User: I'd like to understand which surface of a target a small designed binder covers, and then which changes to the binder help. The target is an SMI1/KNR4 family protein from Amycolatopsis.
Target sequence: MTVPNAGAAERIREIFATAVSDGLRADSVRGASDGEIDAWATGQGSRTVPEAVREVFRLLGNDHGLWLAGSSLGVHAVGRDAKNHLLATLPALDDPLADPEGALVLVEHQSYTFHVVDGAEIELPDPPVWLITEGEEAAKQWDSVSFWFRTITPDIARYRERLEVMRELGRRRIPDWAQYIEPR
Starting binder sequence: MKKKKFEKKVRKNAKRIKKRKGLKKDINLSKDDIDFLYFQYERGWLVEYYDPENNLSIFFILKKV

Here is the predicted structure of the unmutated complex.
């Protein structure tokens, strides 16, 4: 019997709401349905979806907008192929995961960096997240999915400052991600 | 991380990205490009290179301590 972890899901919703309050366009992301999330996890061979992971994907699982620009995140972007890339990367690293076959890949950056929940920890409501980098390391980098989510959440004020600095330097190209931020 | 190590990592990752995305054209990073990427890194920004040859933005994910 799994008791809902209202604390982690609530923290994740509050982190998201703060980003929107700070100027992230709410329509720059699109959530995934529970059915899509379940199919995504099953496609990777994971037994279940931790409640904290489910909440993140309910918010942005179909389109992650500014979150981790340039990485693949989402129920369609990170599937069996990403899992196979992870599994191919692991033998060269020292003993990183207890259950790689059951692991759930949350993020893949161009097949060399992965954010992963170990299959041995999949039943926890808010499990640790591993950072795995091809040819370098595997580390339990974040103590929980909710902490991971806080860490990867864009700092809107810093992105606005970045746009201003780019303009001051005479850099004329407006980055594609600027569309995700409300105008001042 | 010091700039020389940063440059080495970025050039290595650019080769990985070209291969994985199947890009026909090399991702050619001049010294000026490296300087600006390092400027971004020092400010804690997500490091972004716009590659005009392939008309796409390339993001370098570099471990922060």
What does the binder sit on?

Model: It covers a mixed surface. The target's helices offer an oily patch (Val165, Met166, Leu169) beside charged residues (Arg158, Glu161, Arg162). Its strands and loops add aromatic Tyr112 and Trp177, polar Gln110 and Ser111, acidic Glu134 and Glu136, and basic Arg171 and Arg173. The binder's helix 1 faces Tyr112 and the acidic loop, its helix 2 and the following loop face the target's helices, and its strands and C-terminal tail reach Ala69, His109 and Trp177. All of this, including every effect we discuss, comes from computer-predicted structures judged at their binding interface, not from experiments.

User: Start with R16K/W45K. The binder's Arg16, in helix 1, packs on the target's Tyr112 and pairs with Glu134, while Trp45, in the loop after helix 2, covers Arg162, Val165 and Met166. What does the double substitution do to the predicted strength of the complex?

Model: It weakens it greatly, by prediction, so the parent sequence stays as it was. The model finds no dependable placement for the variant, so new contacts can't be read. Lys16 keeps the positive charge; losing the broad aromatic surface of Trp45 may matter more, though the pair doesn't separate the two.

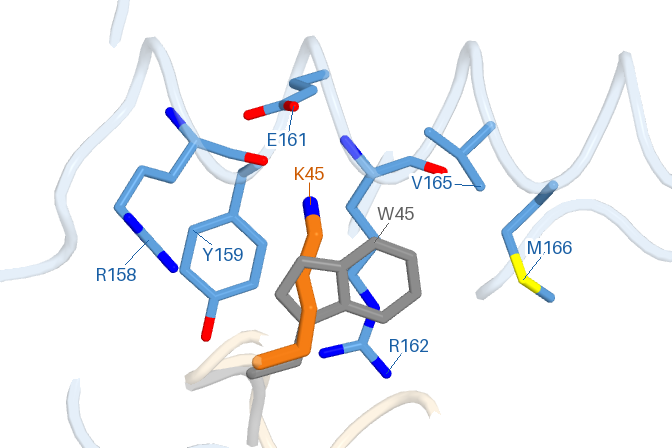
Binder W45K, with the old side chain in gray, the new one in orange and target residues including Arg162, Val165 and Met166 in blue, laid onto the earlier design's pose. These views use one predicted model apiece and draw its polar contacts as dashes; some don't hold up in repeat predictions, and the text doesn't count them.

User: Next, R43F/W45E. Arg43, in helix 2, forms a salt bridge with the target's Glu161 and a backbone hydrogen bond to Arg158. Trp45 is as before. Could this variant boost the predicted avidity of the binder for the target?

Model: No, it likely reduces binding, and by a large margin in the predictions. The parent sequence is kept. Again the modelled complex has no trustworthy arrangement to inspect. Glu45 could in principle attract Arg162, but it lacks tryptophan's aromatic surface, and Phe43 can't form Arg43's salt bridge. Either loss may contribute.

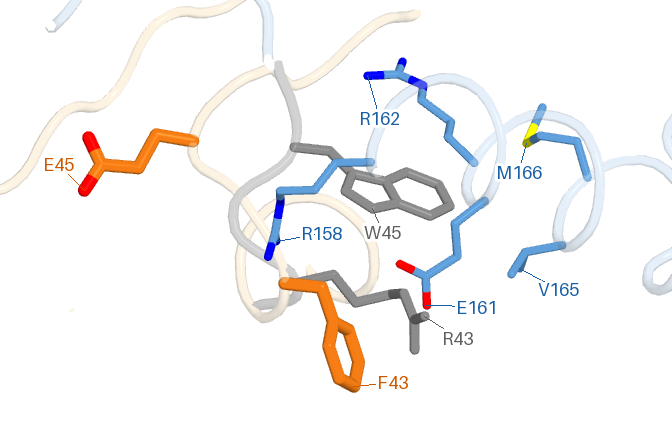
Binder R43F and W45E near target residues Arg158, Glu161, Arg162, Val165 and Met166, laid onto the earlier design's pose.

User: Now a single substitution, R20N. Arg20 lies further along helix 1, packed on the target's Gln110 and Ser111. Is predicted binding lost with it?

Model: No, it's gained: the predictions favor the variant, and R20N joins the parent sequence. Asn20 now hydrogen-bonds to Gln110. A small, neutral, polar side chain probably suits this polar spot better than a long charged one.

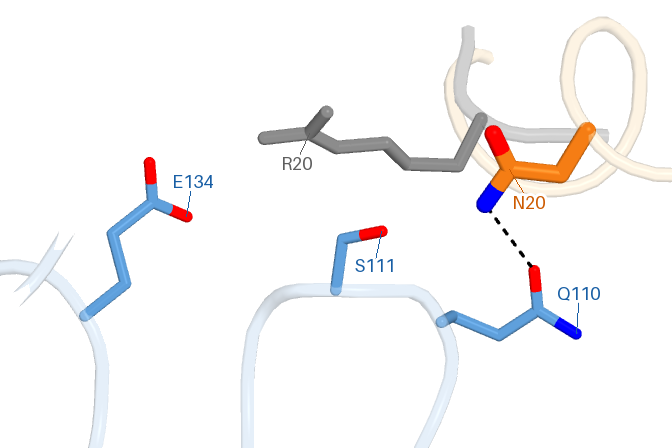
Binder R20N beside target residues Gln110, Ser111 and Glu134.

User: Then N13F/N20L. Asn13, in helix 1, packs on the target's Tyr112, and the new Asn20 bonds to Gln110. How does the variant alter the way the binder is predicted to recognise the target?

Model: Recognition worsens markedly in the model, and neither substitution is kept. Phe13 still packs on Tyr112, but Leu20 only packs on Ser111, without the bond to Gln110. Elsewhere, the binder's Phe36 loses its contact with Met166. An oily leucine can't replace asparagine's hydrogen bond, which may be part of the cost, but the share due to Phe13 is unknown.

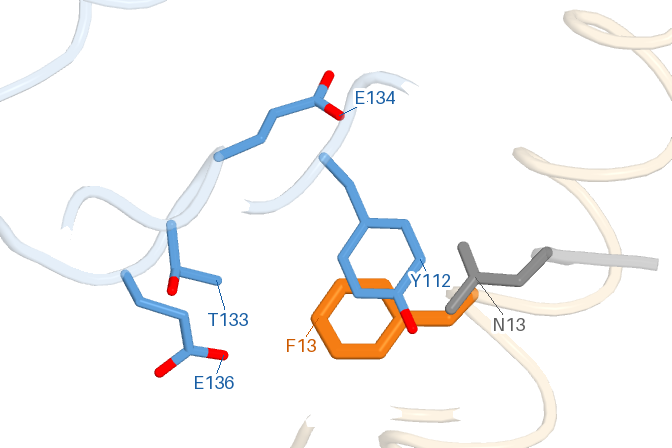
Binder N13F near target residues Tyr112, Thr133, Glu134 and Glu136.

User: What about F36S/R43V, both in helix 2? Phe36 packs on the target's Met166 and Arg171, and Arg43 makes its backbone hydrogen bond to Arg158. Does this bring about stronger predicted binding than that of the parent sequence?

Model: No, binding weakens, with a large predicted drop, and the parent sequence carries on unchanged. No reliable pose emerges, so replacement contacts remain unknown. Serine is much smaller and more polar than phenylalanine, so lost hydrophobic cover over Met166 is a plausible factor; this variant alone can't clear R43V.

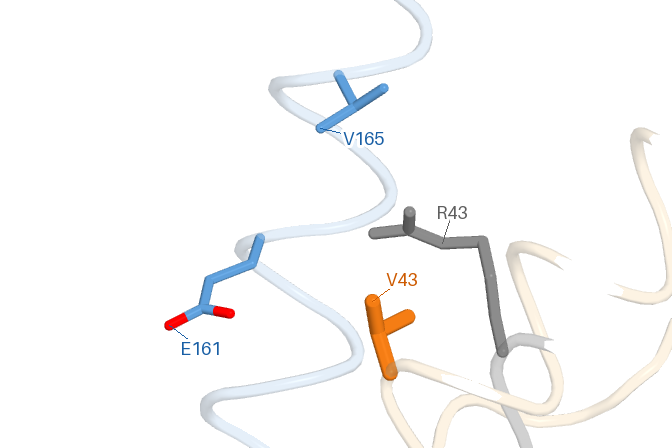
Binder R43V near target residues Glu161 and Val165.

User: Consider N20H/L46Y. Asn20 bonds to the target's Gln110. Leu46, in the loop beside Trp45, packs on Ala69 and makes a backbone hydrogen bond to Arg162. What does the variant do to the predicted strength of the complex?

Model: It weakens it substantially in the predictions, and the parent sequence is retained. His20 packs on Ser111 and bonds to Glu134 instead of Gln110. Tyr46 moves its packing to Leu68 but keeps the backbone bond to Arg162. Nearby, Arg16 switches its salt bridge from Glu134 to Glu136, while Lys9 loses its own with Glu136. This reshuffling of charged contacts may be costly, but which substitution drives it is unclear.

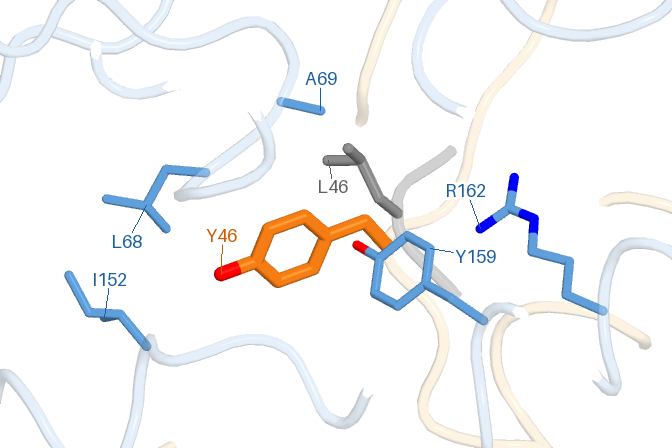
Binder L46Y near target residues Leu68, Ala69, Ile152, Tyr159 and Arg162.

User: Y50W/K63G next. Tyr50, in strand 1, packs on the target's Arg173. Lys63, in the C-terminal loop, packs on Glu137 and forms a salt bridge with it. Could the variant boost predicted avidity?

Model: Yes, it likely boosts binding, according to the model, and both substitutions enter the parent sequence. Trp50 still packs on Arg173, whereas Gly63 has no lasting contact with the target. Tryptophan's larger aromatic face may suit the arginine, and the salt bridge to Glu137 seems dispensable in this pairing. The two effects aren't separated.

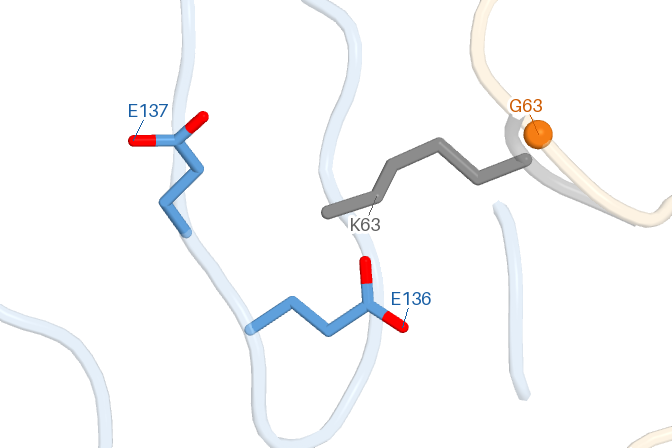
Binder K63G near target residues Glu136 and Glu137.

User: And K9E alone? Lys9, near the start of helix 1, forms a salt bridge with the target's Glu136. Is predicted binding lost?

Model: Yes, predicted binding declines, so Lys9 stays. Glu9 finds no stable partner on the target. Asn20 also loses its bond to Gln110 and Ile61 its packing on Tyr112, though Lys21 gains contact with Gln110. The simplest explanation is charge: a glutamate facing Glu136 should repel it.

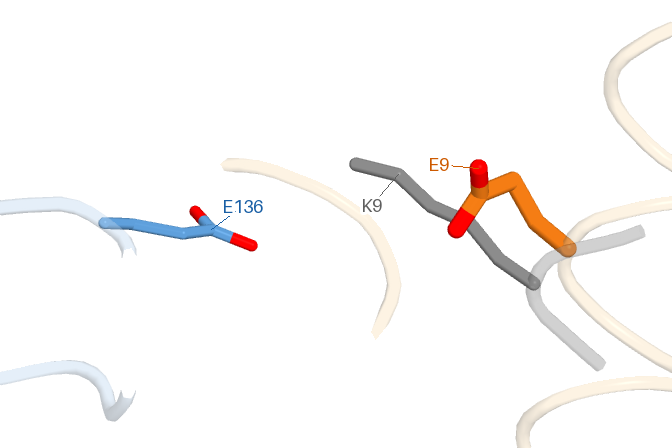
Binder K9E opposite target residue Glu136.

User: Try R16T/I61S. Arg16 packs on the target's Tyr112 and pairs with Glu134. Ile61, in the C-terminal loop, packs on His109, Tyr112 and Thr113, with a backbone hydrogen bond to Tyr112. How does the variant alter predicted recognition?

Model: Recognition worsens in the predictions, and the parent sequence remains in place. Thr16 touches Tyr112 and Glu134 but has no charge for a salt bridge. Ser61 keeps the backbone bond and packs only on Thr113. Asn20 loses its bonds to Gln110, despite new hydrogen bonds from Lys12 and Asn13 to the acidic loop. The missing positive charge at 16 is a likely contributor, with the smaller residue at 61 another possibility.

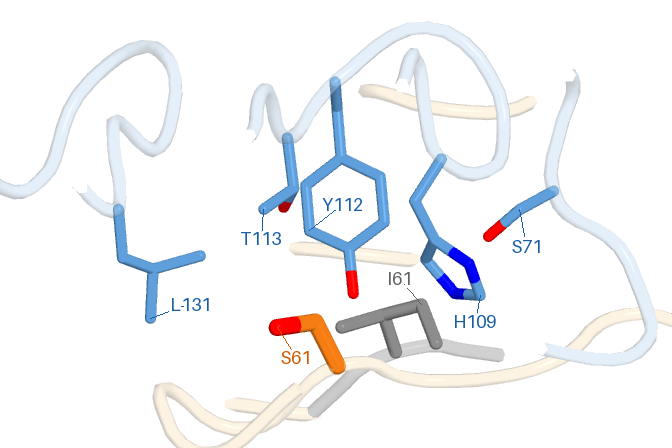
Binder I61S near target residues Ser71, His109, Tyr112, Thr113 and Leu131.

User: Q40D is another single substitution. Gln40, in helix 2, hydrogen-bonds to the target's Arg162. Does it bring about stronger predicted binding than that of the parent sequence?

Model: No, binding weakens, and the computed loss is large. Gln40 is kept. The variant yields no pose solid enough to show what Asp40 touches. An acidic residue might be expected to attract Arg162, so charge alone doesn't account for the result; aspartate's shorter side chain may be a poorer fit.

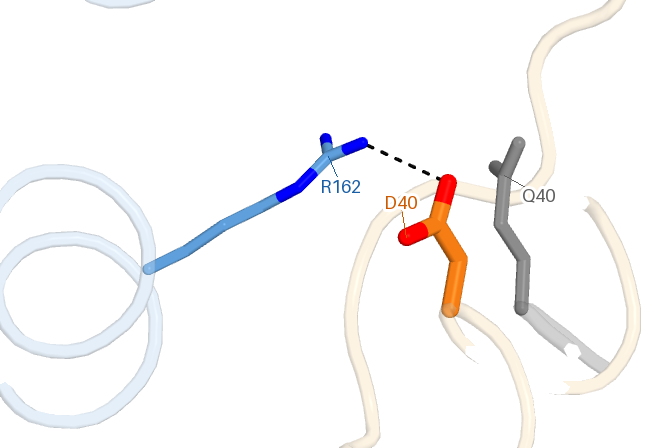
Binder Q40D near target residue Arg162.

User: Then F36V/Q40I, again in helix 2. Phe36 packs on the target's Met166 and Arg171, and Gln40 bonds to Arg162. What does this do to the predicted strength of the complex?

Model: It weakens it severely by prediction, and the parent sequence goes forward as it is. No new contacts can be assigned, because the modelled placement is unreliable. Val36 is oily but smaller than phenylalanine, and Ile40 can't make glutamine's side-chain hydrogen bond. Both losses are plausible causes, and neither is isolated.

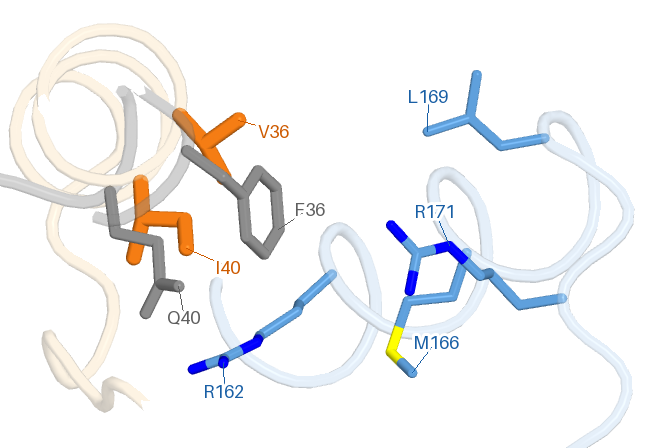
Binder F36V and Q40I near target residues Arg162, Met166, Leu169 and Arg171.

User: Now W45D/V65I. Trp45 covers Arg162, Val165 and Met166 on the target, and Val65, the last residue of the binder, packs on Trp142. Could the variant boost predicted avidity?

Model: No, it likely reduces binding, again with a large predicted loss, so neither substitution is adopted. Asp45 does gain a salt bridge with Arg158, but Ile65 only grazes Trp142 and Thr151. The whole binder shifts, and contacts from Asn20, Phe39 and Ile61 disappear. One new salt bridge probably doesn't repay the lost aromatic surface, though V65I may also play a part.

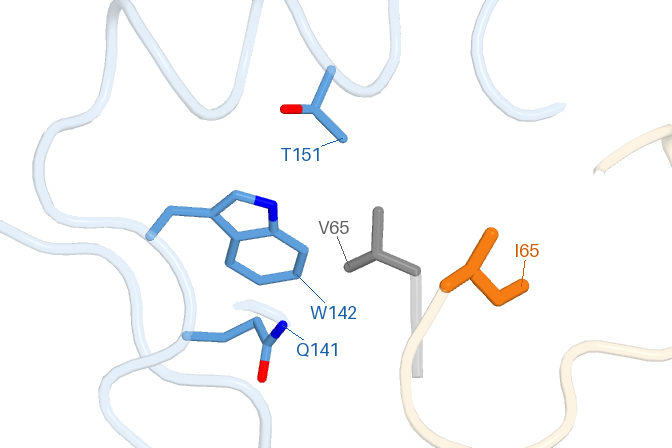
Binder V65I near target residues Gln141, Trp142 and Thr151.

User: Let me isolate position 16 with R16S. The arginine packs on the target's Tyr112 and pairs with Glu134. Is predicted binding lost?

Model: Yes, binding declines in the model, and Arg16 is retained. Ser16 has only a faint contact with Tyr112. Ile17 picks up packing there while Ile61 loses its own. Serine is short and uncharged, so the lost salt bridge with Glu134 is the likely reason.

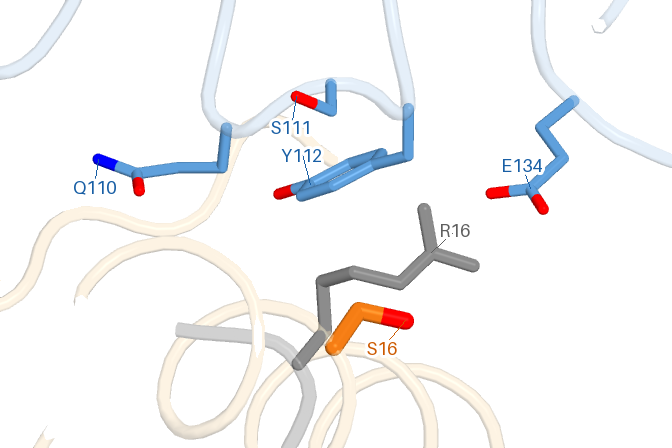
Binder R16S near target residues Gln110, Ser111, Tyr112 and Glu134.

User: What of R43V/I61Y? Arg43 has its salt bridge with the target's Glu161 and backbone bond to Arg158. Ile61 packs on His109, Tyr112 and Thr113 and has a backbone bond to Tyr112. How does the variant alter predicted recognition?

Model: Recognition is essentially unchanged in the predictions, and the parent sequence is kept. Val43 retains the backbone bond but not the salt bridge. Tyr61 packs on Leu68, Ser71 and His109, hydrogen-bonds to the backbone of Leu68 and Ala69, and keeps its backbone bond to Tyr112. Phe39 loses contact with Leu169. The tyrosine's new contacts may offset the lost salt bridge.

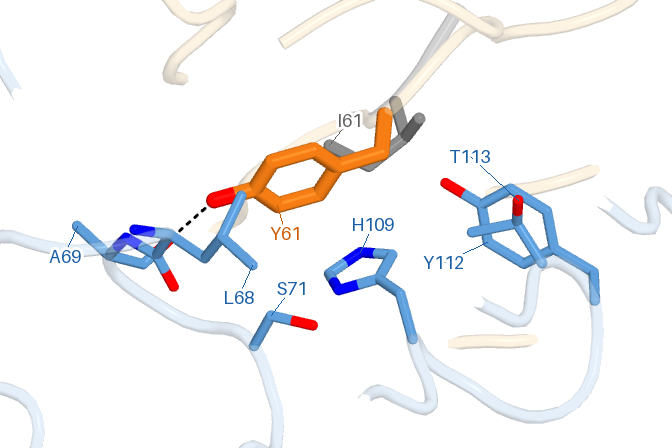
Binder I61Y near target residues Leu68, Ala69, Ser71, His109, Tyr112 and Thr113.

User: Next, W50Q/F60K. Trp50 packs on the target's Arg173, while Phe60, beside Ile61, has only light contact with His109 and Tyr112. Does this bring about stronger predicted binding than that of the parent sequence?

Model: No, binding weakens, and the predicted fall is large. Trp50 and Phe60 both stay. The variant has no well-defined pose to examine. Glutamine lacks tryptophan's aromatic surface against Arg173, which may matter, but F60K could be just as responsible.

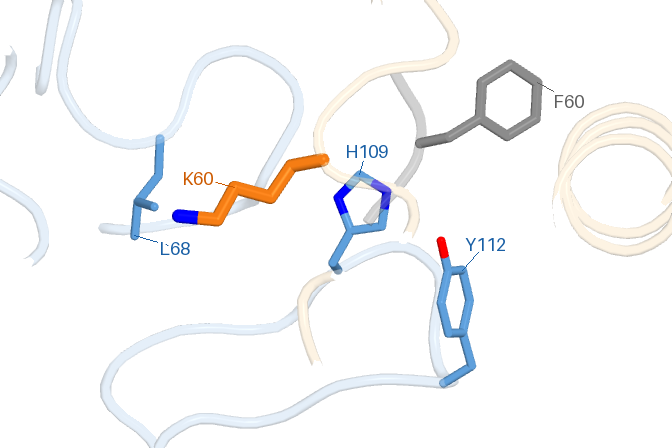
Binder F60K near target residues Leu68, His109 and Tyr112, laid onto the earlier design's pose.

User: Now N13Y/L46Y. Asn13 packs on the target's Tyr112. Leu46 packs on Ala69, with its backbone bonded to Arg162. What does the variant do to the predicted strength of the complex?

Model: It strengthens it in the predictions, and both tyrosines join the parent sequence. Tyr13 still packs on Tyr112. Tyr46 packs on Leu68, hydrogen-bonds to Ser71 and keeps its backbone bond to Arg162, while Ile61 loses its packing on Tyr112. Tyrosine combines an aromatic ring with a polar hydroxyl, which may suit this mixed surface. The gain belongs to the pair.

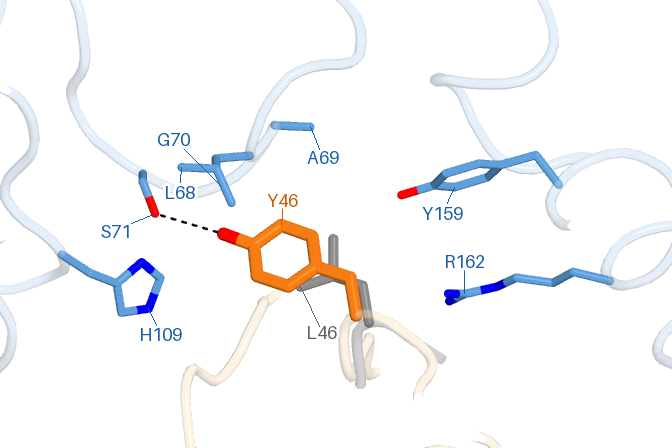
Binder L46Y near target residues Leu68, Ala69, Gly70, Ser71, His109, Tyr159 and Arg162.

User: And I61M alone? Ile61 now packs on the target's His109 and Thr113 and keeps its backbone bond to Tyr112. Could it boost predicted avidity?

Model: No, binding likely stays level, so by prediction there is no reason to replace Ile61. Met61 keeps those contacts and adds Leu68, and Tyr46 gains a hydrogen bond to the backbone of Ala69. One oily residue replaces another here, which may be why little changes.

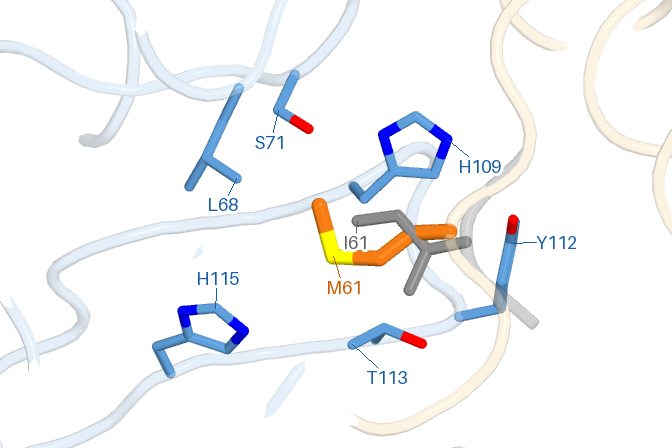
Binder I61M near target residues Leu68, Ser71, His109, Tyr112, Thr113 and His115.

User: Where does that leave the binder?

Model: The best design overall is the parent sequence carrying R20N, Y50W/K63G and N13Y/L46Y. It is predicted to bind far better than the starting design, though whether it truly binds is unknown.
Best design: MKKKKFEKKVRKYAKRIKKNKGLKKDINLSKDDIDFLYFQYERGWYVEYWDPENNLSIFFILGKV

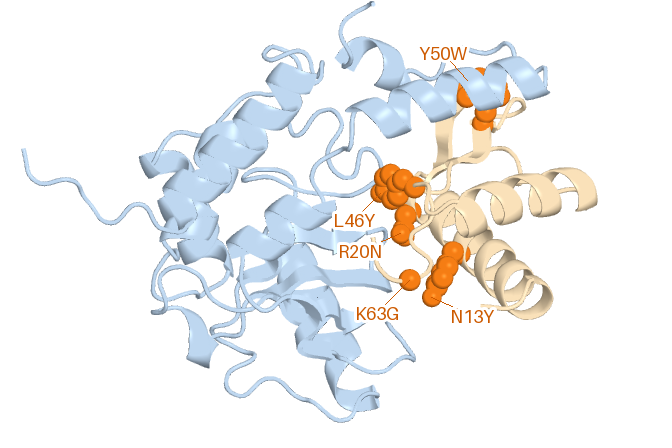
The whole final complex, with the target in pale blue, the binder in pale orange and the side chains that differ from the start as orange spheres.

User: So what does this target want from a binder?

Model: The predictions favor matching each part of the surface with its own chemistry. Against the acidic loop, they favor positive charge in helix 1: Lys9 facing Glu136 and Arg16 facing Glu134. Reversing the first charge or removing the second costs predicted binding even as a single change. Beside Gln110, they favor a small polar residue, Asn20, over arginine; leucine and histidine there appear only in losing pairs, so the case against them is weaker.

Against the target's helices, Gln40 looks hard to replace, since aspartate alone is predicted to be very damaging. Phe36 and Trp45 appear to supply needed hydrophobic and aromatic cover. Small residues at 36 and charged ones at 45 always accompany large predicted losses, but always with a second substitution. Arg43 seems less critical, as valine there is tolerated alongside I61Y.

At the edges, an aromatic residue at 50, facing Arg173, looks favorable, and tyrosines at 13 and 46 help as a pair. Position 61 accepts methionine, and tyrosine when paired with R43V; serine is doubtful, having been tried only with R16T. The main things to avoid are negative charge facing Glu136, loss of positive charge near Glu134, and trading the broad side chains over the oily patch for small or charged ones. A new salt bridge doesn't guarantee a gain: W45D makes one, and its variant is still predicted to bind far worse.